# Reading an antibody interface on a SleB domain protein

The binder covers a surface of helices, neighbouring loops and a little strand, mixing charged side chains with prolines, alanines and a tryptophan. That surface belongs to a cell wall hydrolase SleB domain-containing protein from the tardigrade Hypsibius exemplaris. Every structure and outcome here comes from computation, and none from the bench.

Target sequence: MAPDPKPGSNAFEVLQKTIYGEARGESKAGQVAVAWVIKNRVDQNKSYWGGDSYEGVCMHPRQFECWNKGDIAVKELDAFNQIGAWLPTVFKDHPDLTKKADHFHNPGTDTQNNPATGGKPNWLANVEKTVEIGDHRFYRTKFEFR

Starting antibody Fv: VH: DVQLQESGPSLVKPSQTLSLTCSVTGDSIKRYAWSWIRKFPGNRLEYMGYVINETFRNYNPSLKSRISITRDTSKNQYYLDLNSVTTEDTATYYCANYHLSYWGQGTLVTVSA VL: DIVLTQSPATLSVTPGNSVSLSCRASQSIYGFLHWYQQKSHESPRLLIKYATKSESGIPSRFSGSGSGTDFTLSINSVETEDFGMYFCQQSLNDPSTFGGGTKLEIK

Folding the sequences together gives this model.
Amino acid sequence: MAPDPKPGSNAFEVLQKTIYGEARGESKAGQVAVAWVIKNRVDQNKSYWGGDSYEGVCMHPRQFECWNKGDIAVKELDAFNQIGAWLPTVFKDHPDLTKKADHFHNPGTDTQNNPATGGKPNWLANVEKTVEIGDHRFYRTKFEFR
Amino acid sequence: DVQLQESGPSLVKPSQTLSLTCSVTGDSIKRYAWSWIRKFPGNRLEYMGYVINETFRNYNPSLKSRISITRDTSKNQYYLDLNSVTTEDTATYYCANYHLSYWGQGTLVTVSA
Amino acid sequence: DIVLTQSPATLSVTPGNSVSLSCRASQSIYGFLHWYQQKSHESPRLLIKYATKSESGIPSRFSGSGSGTDFTLSINSVETEDFGMYFCQQSLNDPSTFGGGTKLEIK
């Protein structure tokens, strides 16, 4: 398993930016949930998710929309810095509230992402829902598709 | 092995500024968020706010016009300034890390004429 | 602000017996609830973080449970060193808030 990112490392910066870009308007619980999805992907080490590094997982093409147009501009500095307050110890201190989720989406934005399925992600058939937090629904890959 | 210690005056007059220092040993304050908490007579705890870096502070809205939390990484210290104090600000003041897992010993500050 | 209501305000117990302390949040805080002990003339000590996880060095007789709005701190086989104040604290929303405390006193 990859080590938890430390403040000052590239892995930490990429993770903080990804949480900001995906969940800056969500509660702390929603943001921690996104952090855990990323960690769960890093731990599973799938090439189609970017491997076993935080940089690889977060920046893997088409996996996190916030990276689709290059580097993430931090326009809401307060929201970004608040993530930095809890992130250093989150995986050590906070239990995985997503129950091993490896996917999430905001149903309110599904139409832009998946017009052919009526706005639903095509991976929904392969997962089971674990929790809803704020605007996000979290999912774990079904055992038969692992 | 992080240790925190408060220092500053124990008596402040009404309308003055209460200024306290937290000295941190065992780790650098540069990478983490650091908090101030106070305990009033009668065992009520209030989270006052935290500082992360030179530009970001988060303050309890009940105090936001009067409170300033700053830091000096070269001294590994951070500070509380509370303006325009009244007797209602009499409390034991604690410094602590963001997660409140390390606490200073606390310093009683009495606001009295 | 999220209000945390602790009950009972005071709990008298004979050493060796077990007790449960309640903390209820005014809205869901998921698992962002932490428990502290404060003995006379001491600083607060973190016992349980994120509702259920014991801090390093905390005796196993302390345990936490709950999620959402209802949380419990359990102390199995209370010892004379355990008396003092117990506080809960939520960290979901800024400003973080504390409960009013439960005083545990030795009967």
């Amino acid at each position: 398993m990859a080590p938890d990112p430390k403040p000052g490392s590239n892995a930490f910066e990429v993770l903080q930016k990804t949480i900001y870009g995906e969940a800056r308007g969500e509660s702390k619980a929603g943001q921690v949930a996104v952090a855990w999805v990323i960690k769960n992907r890093v731990d599973q080490n799938k090439s189609y998710w970017g491997g076993d590094s935080y940089e690889g997982v977060c920046m893997h093409p088409r996996q996190f929309e916030c990276w689709n147009k290059g580097d993430i501009a931090v326009k809401e500095l307060d929201a970004f810095n608040q993530i930095g307050a809890w992130l250093p110890t989150v995986f050590k201190d906070h239990p995985d509230l997503t129950k091993k989720a490896d996917h999430f989406h905001n149903p309110g934005t599904d139409t832009q992402n998946n017009p052919a399925t009526g706005g639903k992600p095509n991976w929904l058939a392969n997962v089971e829902k674990t929790v809803e937090i704020g605007d996000h629904r979290f999912y774990r890959t079904k055992f038969e598709f692992r | 092995d992080v240790q925190l210690q408060e220092s500053g005056p124990s008596l402040v007059k009404p309308s003055q500024t209460l200024s306290l220092t937290c000295s941190v040993t065992g780790d650098s304050i540069k990478r983490y968020a650091w908090s101030w908490i106070r305990k009033f007579p009668g065992n009520r705890l209030e989270y006052m706010g935290y500082v992360i870096n030179e530009t970001f502070r988060n303050y309890n809205p009940s105090l936001k016009s009067r409170i300033s939390i700053t830091r000096d990484t070269s001294k590994n210290q951070y500070y509380l300034d509370l303006n325009s104090v009244t007797t209602e600000d009499t409390a034991t003041y604690y410094c602590a890390n963001y997660h409140l897992s390390y606490w200073g010993q606390g310093t009683l500050v009495t606001v009295s004429a | 602000d999220i209000v945390l209501t602790q009950s009972p305000a005071t709990l008298s117990v004979t050493p060796g017996n077990s007790v449960s302390l309640s903390c209820r949040a005014s809205q869901s805080i998921y698992g962002f609830l932490h428990w502290y002990q404060q003995k006379s003339h001491e600083s607060p000590r973190l016992l349980i973080k994120y509702a259920t996880k014991s801090e390093s060095g905390i005796p196993s007789r302390f345990s936490g449970s709950g999620s959402g709005t209802d949380f419990t701190l359990s102390i199995n086989s209370v010892e004379t060193e355990d008396f003092g104040m117990y506080f809960c604290q939520q960290s979901l929303n800024d400003p973080s808030t504390f409960g009013g405390g439960t005083k545990l006193e030795i009967k």

Numbering runs sequentially along each chain, with no antibody scheme applied. Binder residues are marked heavy or light, and the parent is the best design so far.

## 1. Heavy Tyr32 to Arg

Q: Which binds the target more strongly, the heavy Tyr32 to Arg variant or the parent?

A: The parent, by a wide predicted margin. In CDR-H1, heavy Tyr32 rests against target Pro7 and Pro88, while the variant has no reliable placement on the target. Proline rings pair well with aromatic faces, which a flexible, charged arginine probably imitates poorly.

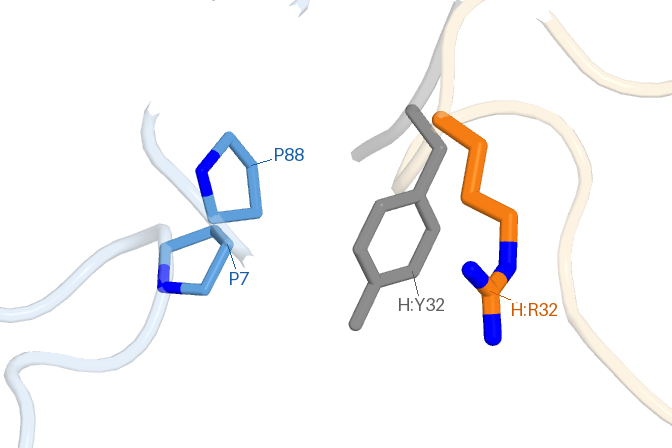
Heavy Tyr32 to Arg beside target Pro7 and Pro88, with the old side chain gray, the new one orange and target residues blue. These views use one predicted model apiece and draw its polar contacts as dashes; only those that persist from model to model count as bonds in the text.

## 2. Heavy Tyr32 to Gln

Q: How does heavy Tyr32 to Gln rate as a change to binding?

A: Very harmful, the prediction says. Glutamine holds neither proline steadily, and the contacts of heavy Arg31 with target Pro7 and heavy Ala33 with target Ala85 also disappear. Since a neutral replacement suffers too, the missing ring is a likelier cause than charge.

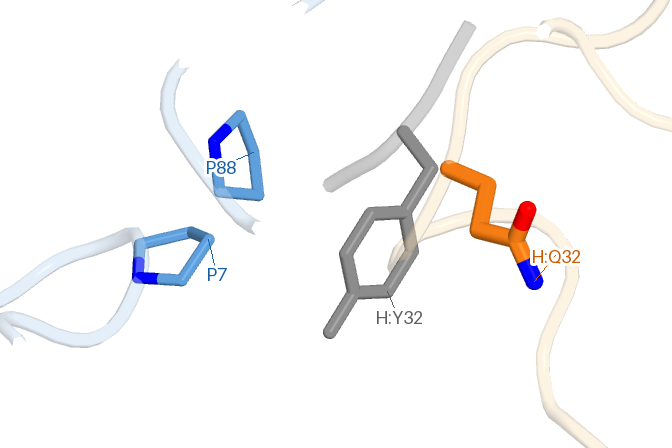
Heavy Tyr32 to Gln beside target Pro7 and Pro88.

## 3. Heavy Tyr50 to Arg

Q: Should heavy Tyr50 to Arg go into affinity maturation?

A: No; it is predicted to undermine binding severely. Heavy Tyr50, in CDR-H2, covers target Ala85, and with arginine the binding arrangement becomes uncertain. An alanine methyl group offers nothing to offset a positive charge, which may explain the loss.

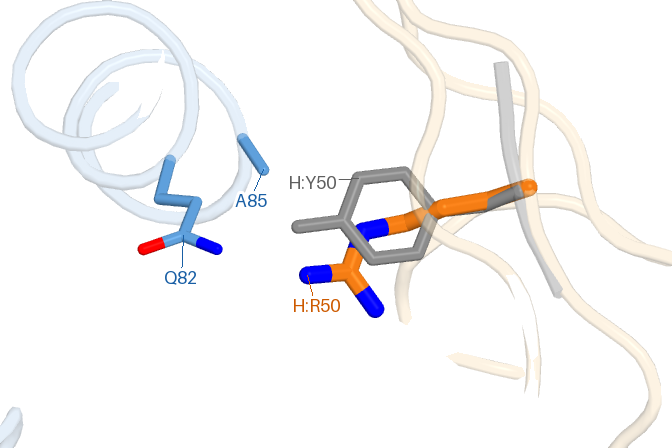
Heavy Tyr50 to Arg, overlaid on the parent's pose, near target Gln82 and Ala85.

## 4. Light Phe32 to Ile

Q: What does light Phe32 to Ile do to affinity?

A: Computed affinity falls sharply. This CDR-L1 phenylalanine nestles among target Lys28, Ala29, Val32 and His94, whereas the variant yields no dependable complex. Isoleucine is also hydrophobic, but is probably too short and bulky near the backbone to span the site.

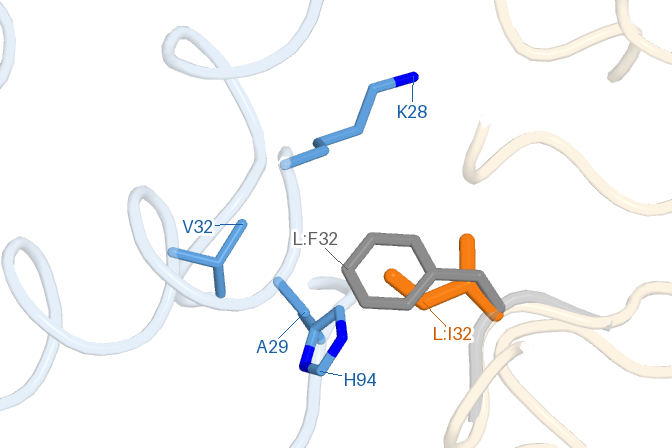
Light Phe32 to Ile, overlaid on the parent's pose, among target Lys28, Ala29, Val32 and His94.

## 5. Light Asp94 to Gly

Q: Does light Asp94 to Gly make binding tighter, looser or the same?

A: Much looser, as modelled. Light Asp94, in CDR-L3, only grazes target Lys28 and Gln82, yet the glycine variant cannot be placed with confidence. Such faint contacts do not explain the result. The aspartate may shape its loop or supply a useful charge near the lysine.

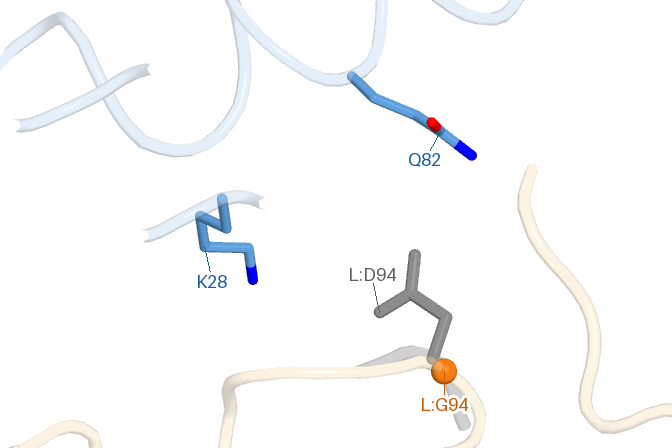
Light Asp94 to Gly, overlaid on the parent's pose, near target Lys28 and Gln82.

## 6. Light Tyr50 to Gln

Q: Is the light Tyr50 to Gln variant a downgrade from the parent?

A: Yes, a large predicted downgrade. This CDR-L2 tyrosine lies against target Asp93, His94 and Pro95. Glutamine keeps all three contacts and adds hydrogen bonds to His94 and the Asp93 backbone, though heavy Tyr32 loses target Pro7.

The local contacts do not account for the drop. Perhaps the broad ring is worth more than hydrogen bonds that water could equally provide.

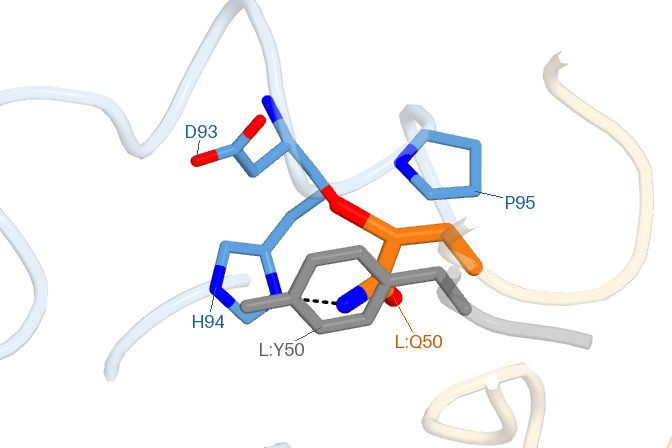
Light Tyr50 to Gln against target Asp93, His94 and Pro95.

## 7. Light Leu92 to Val

Q: Ranked against the parent, where does light Leu92 to Val stand?

A: The parent is predicted to bind more strongly. Light Leu92, in CDR-L3, presses on target Ala29, but valine merely brushes Lys28 and Ala29. Heavy Tyr32 again loses target Pro7. One carbon shorter, valine seems to lack the reach for snug packing.

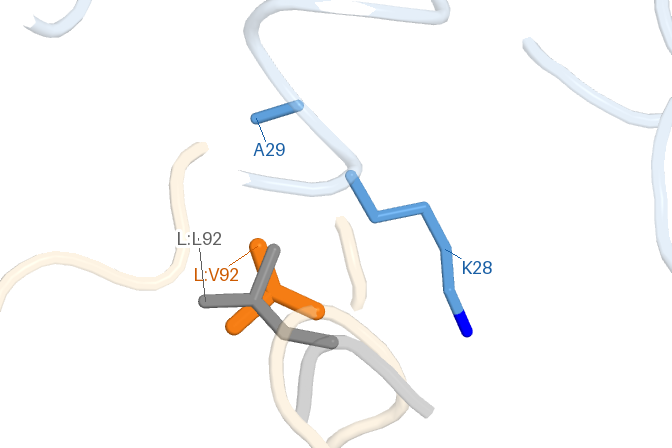
Light Leu92 to Val near target Lys28 and Ala29.

## 8. Heavy Tyr98 to Leu

Q: Is heavy Tyr98 to Leu beneficial, harmful or neutral for binding?

A: Most likely very harmful, going by the prediction. From CDR-H3, heavy Tyr98 hydrogen-bonds to target Lys28 while leaning on Ala85 and Trp86. The leucine variant has no trustworthy position on the target. Leucine offers neither a ring nor a hydroxyl, so both roles probably suffer.

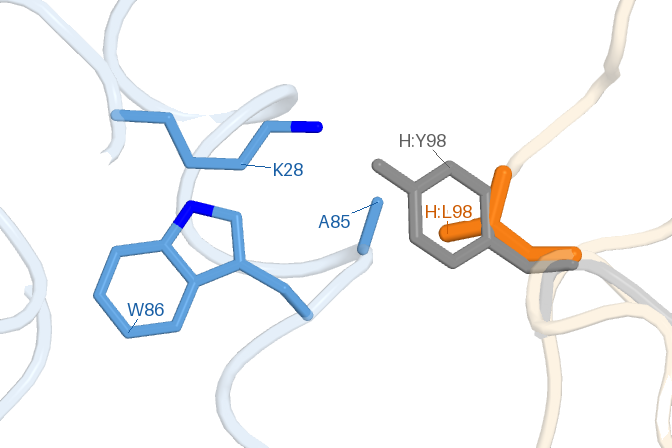
Heavy Tyr98 to Leu, overlaid on the parent's pose, near target Lys28, Ala85 and Trp86.

## 9. Light Phe32 to Leu

Q: Does light Phe32 to Leu belong in a maturation round?

A: No; modelled binding weakens greatly. Phenylalanine's fit among target Lys28, Ala29, Val32 and His94 again gives way to an uncertain complex. Leucine branches farther from the backbone than isoleucine, so their shared result suggests that the size and flatness of the ring matter most.

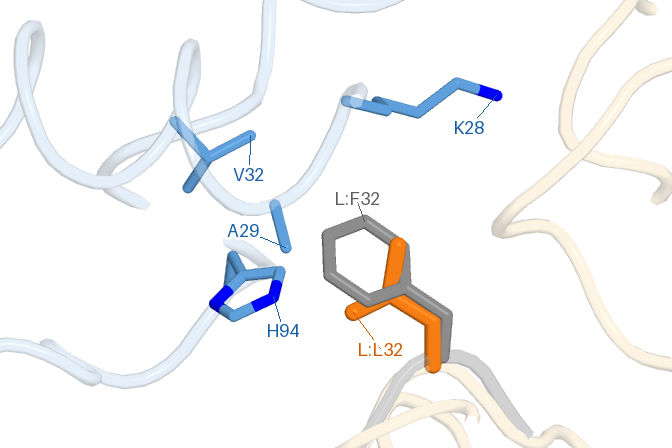
Light Phe32 to Leu, overlaid on the parent's pose, among target Lys28, Ala29, Val32 and His94.

## 10. Light Asp94 to Tyr

Q: How does affinity respond to light Asp94 to Tyr?

A: It is expected to decrease steeply. Aspartate's glancing contacts with target Lys28 and Gln82 again explain little, and no reliable arrangement emerges with tyrosine. Removing the side chain and enlarging it both cost dearly, which points to aspartate's charge or a role in loop shape.

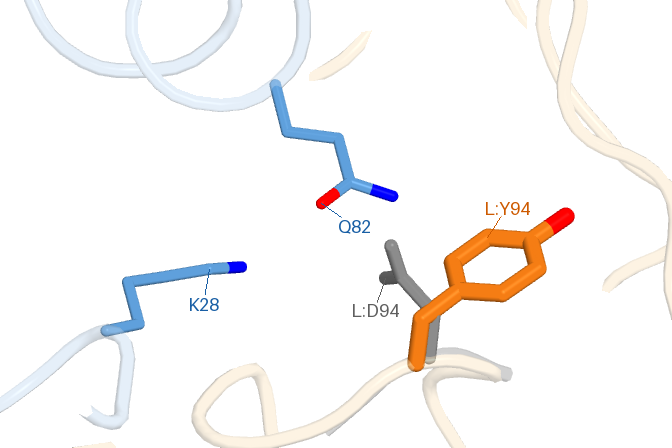
Light Asp94 to Tyr, overlaid on the parent's pose, near target Lys28 and Gln82.

## 11. Heavy Tyr50 to Thr

Q: What is the verdict on heavy Tyr50 to Thr: tighter, looser or the same?

A: Looser in the prediction, though less drastically than with arginine. Threonine gives up the contact with target Ala85 and finds no lasting substitute, while heavy Arg31 and heavy Tyr32 both lose target Pro7. Both swaps remove the ring, but a small neutral residue is presumably less disruptive than a long charged one.

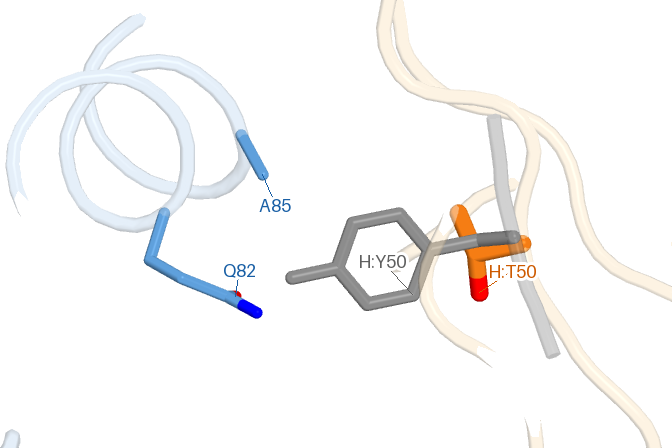
Heavy Tyr50 to Thr near target Gln82 and Ala85.

## 12. Heavy Tyr98 to Arg

Q: Should heavy Tyr98 to Arg count as a step down from the parent?

A: Yes, a long step down in computed binding. Tyrosine links target Lys28, Ala85 and Trp86, while the arginine variant lacks a convincing fit. Repulsion from the lysine may contribute, but leucine also fares badly, so losing the ring and hydroxyl is the likely common cause.

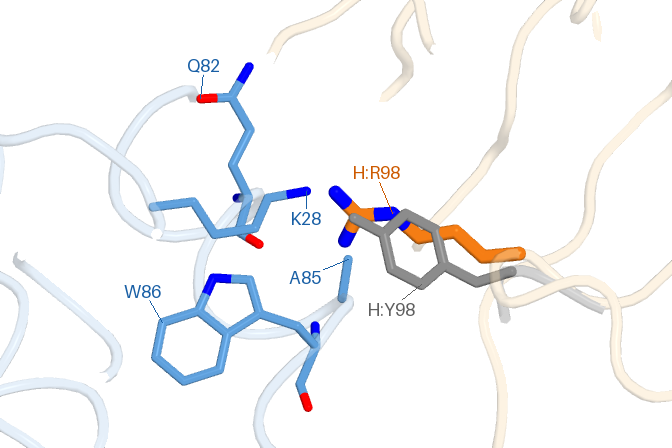
Heavy Tyr98 to Arg, overlaid on the parent's pose, near target Lys28, Gln82, Ala85 and Trp86.

## 13. Heavy His99 to Asn

Q: Which binds more strongly, the heavy His99 to Asn variant or the parent?

A: The variant is predicted to be stronger, and it becomes the parent. In CDR-H3, histidine touches target Trp86 and hydrogen-bonds to Thr89. Asparagine gives up Trp86, keeps the Thr89 bond and adds another to target Asp93. Its compact amide both donates and accepts hydrogen bonds, which apparently suits this polar loop.

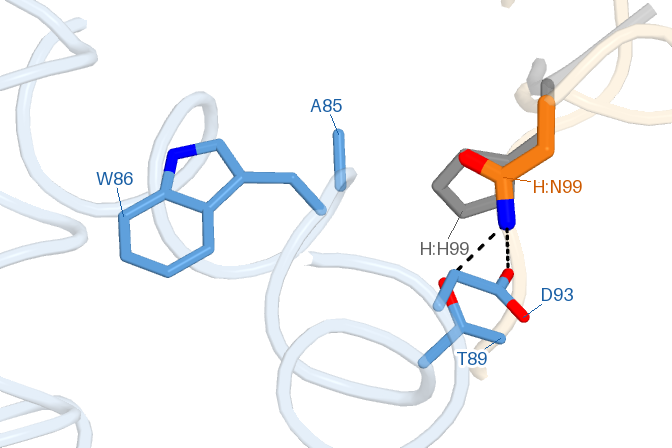
Heavy His99 to Asn near target Ala85, Trp86, Thr89 and Asp93.

## 14. Heavy Ile52 to Leu

Q: How does heavy Ile52 to Leu rate as a modification?

A: Beneficial for predicted binding, so it is carried forward alongside heavy Asn99. In the current parent, this CDR-H2 isoleucine sits against target Gly84 and Ala85, whereas leucine meets Asn81 and Gly84. The contacts shift without clearly explaining the gain. Leucine's more distant branch may fit better where glycine leaves the helix surface open.

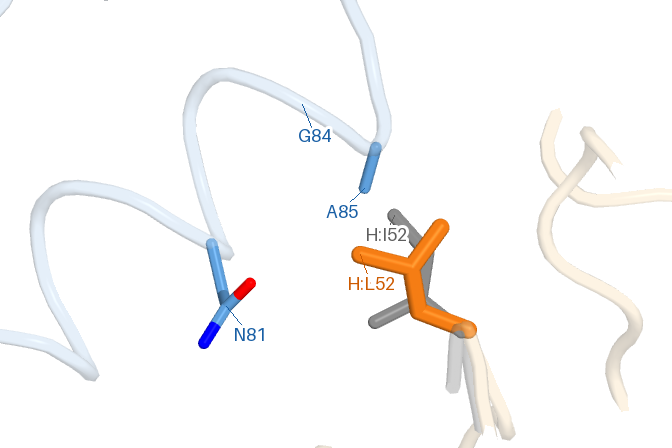
Heavy Ile52 to Leu near target Asn81, Gly84 and Ala85.

## The resulting design

The best design carries heavy His99 to Asn and heavy Ile52 to Leu. It is predicted to bind better than the start, with a confidently modelled interface.

Final sequence: VH: DVQLQESGPSLVKPSQTLSLTCSVTGDSIKRYAWSWIRKFPGNRLEYMGYVLNETFRNYNPSLKSRISITRDTSKNQYYLDLNSVTTEDTATYYCANYNLSYWGQGTLVTVSA VL: DIVLTQSPATLSVTPGNSVSLSCRASQSIYGFLHWYQQKSHESPRLLIKYATKSESGIPSRFSGSGSGTDFTLSINSVETEDFGMYFCQQSLNDPSTFGGGTKLEIK

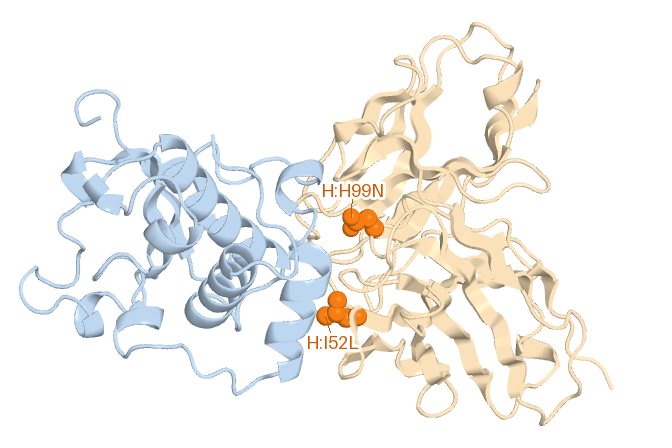
The whole final complex, with the target pale blue, the binder pale orange and the side chains changed from the start as orange spheres.

## What this target wants

The predictions favor an interface built on aromatic rings. Heavy Tyr32 meets target Pro7 and Pro88, heavy Tyr50 covers Ala85, and heavy Tyr98 joins Lys28 to Ala85 and Trp86. Light Phe32 sits among target Lys28, Ala29, Val32 and His94, and light Tyr50 lines Asp93 to Pro95.

Around these, the predictions favor a small amide at heavy 99 for target Thr89 and Asp93, leucine at heavy 52 and light 92, and aspartate at light 94. Heavy Phe56, light Tyr30 and the salt bridge from light Lys49 to target Asp93 also persist, but are untested.

They argue against trading those five rings for the aliphatic, polar or positively charged side chains tried here, shortening light Leu92, or assuming that a residue with faint contacts is free to change.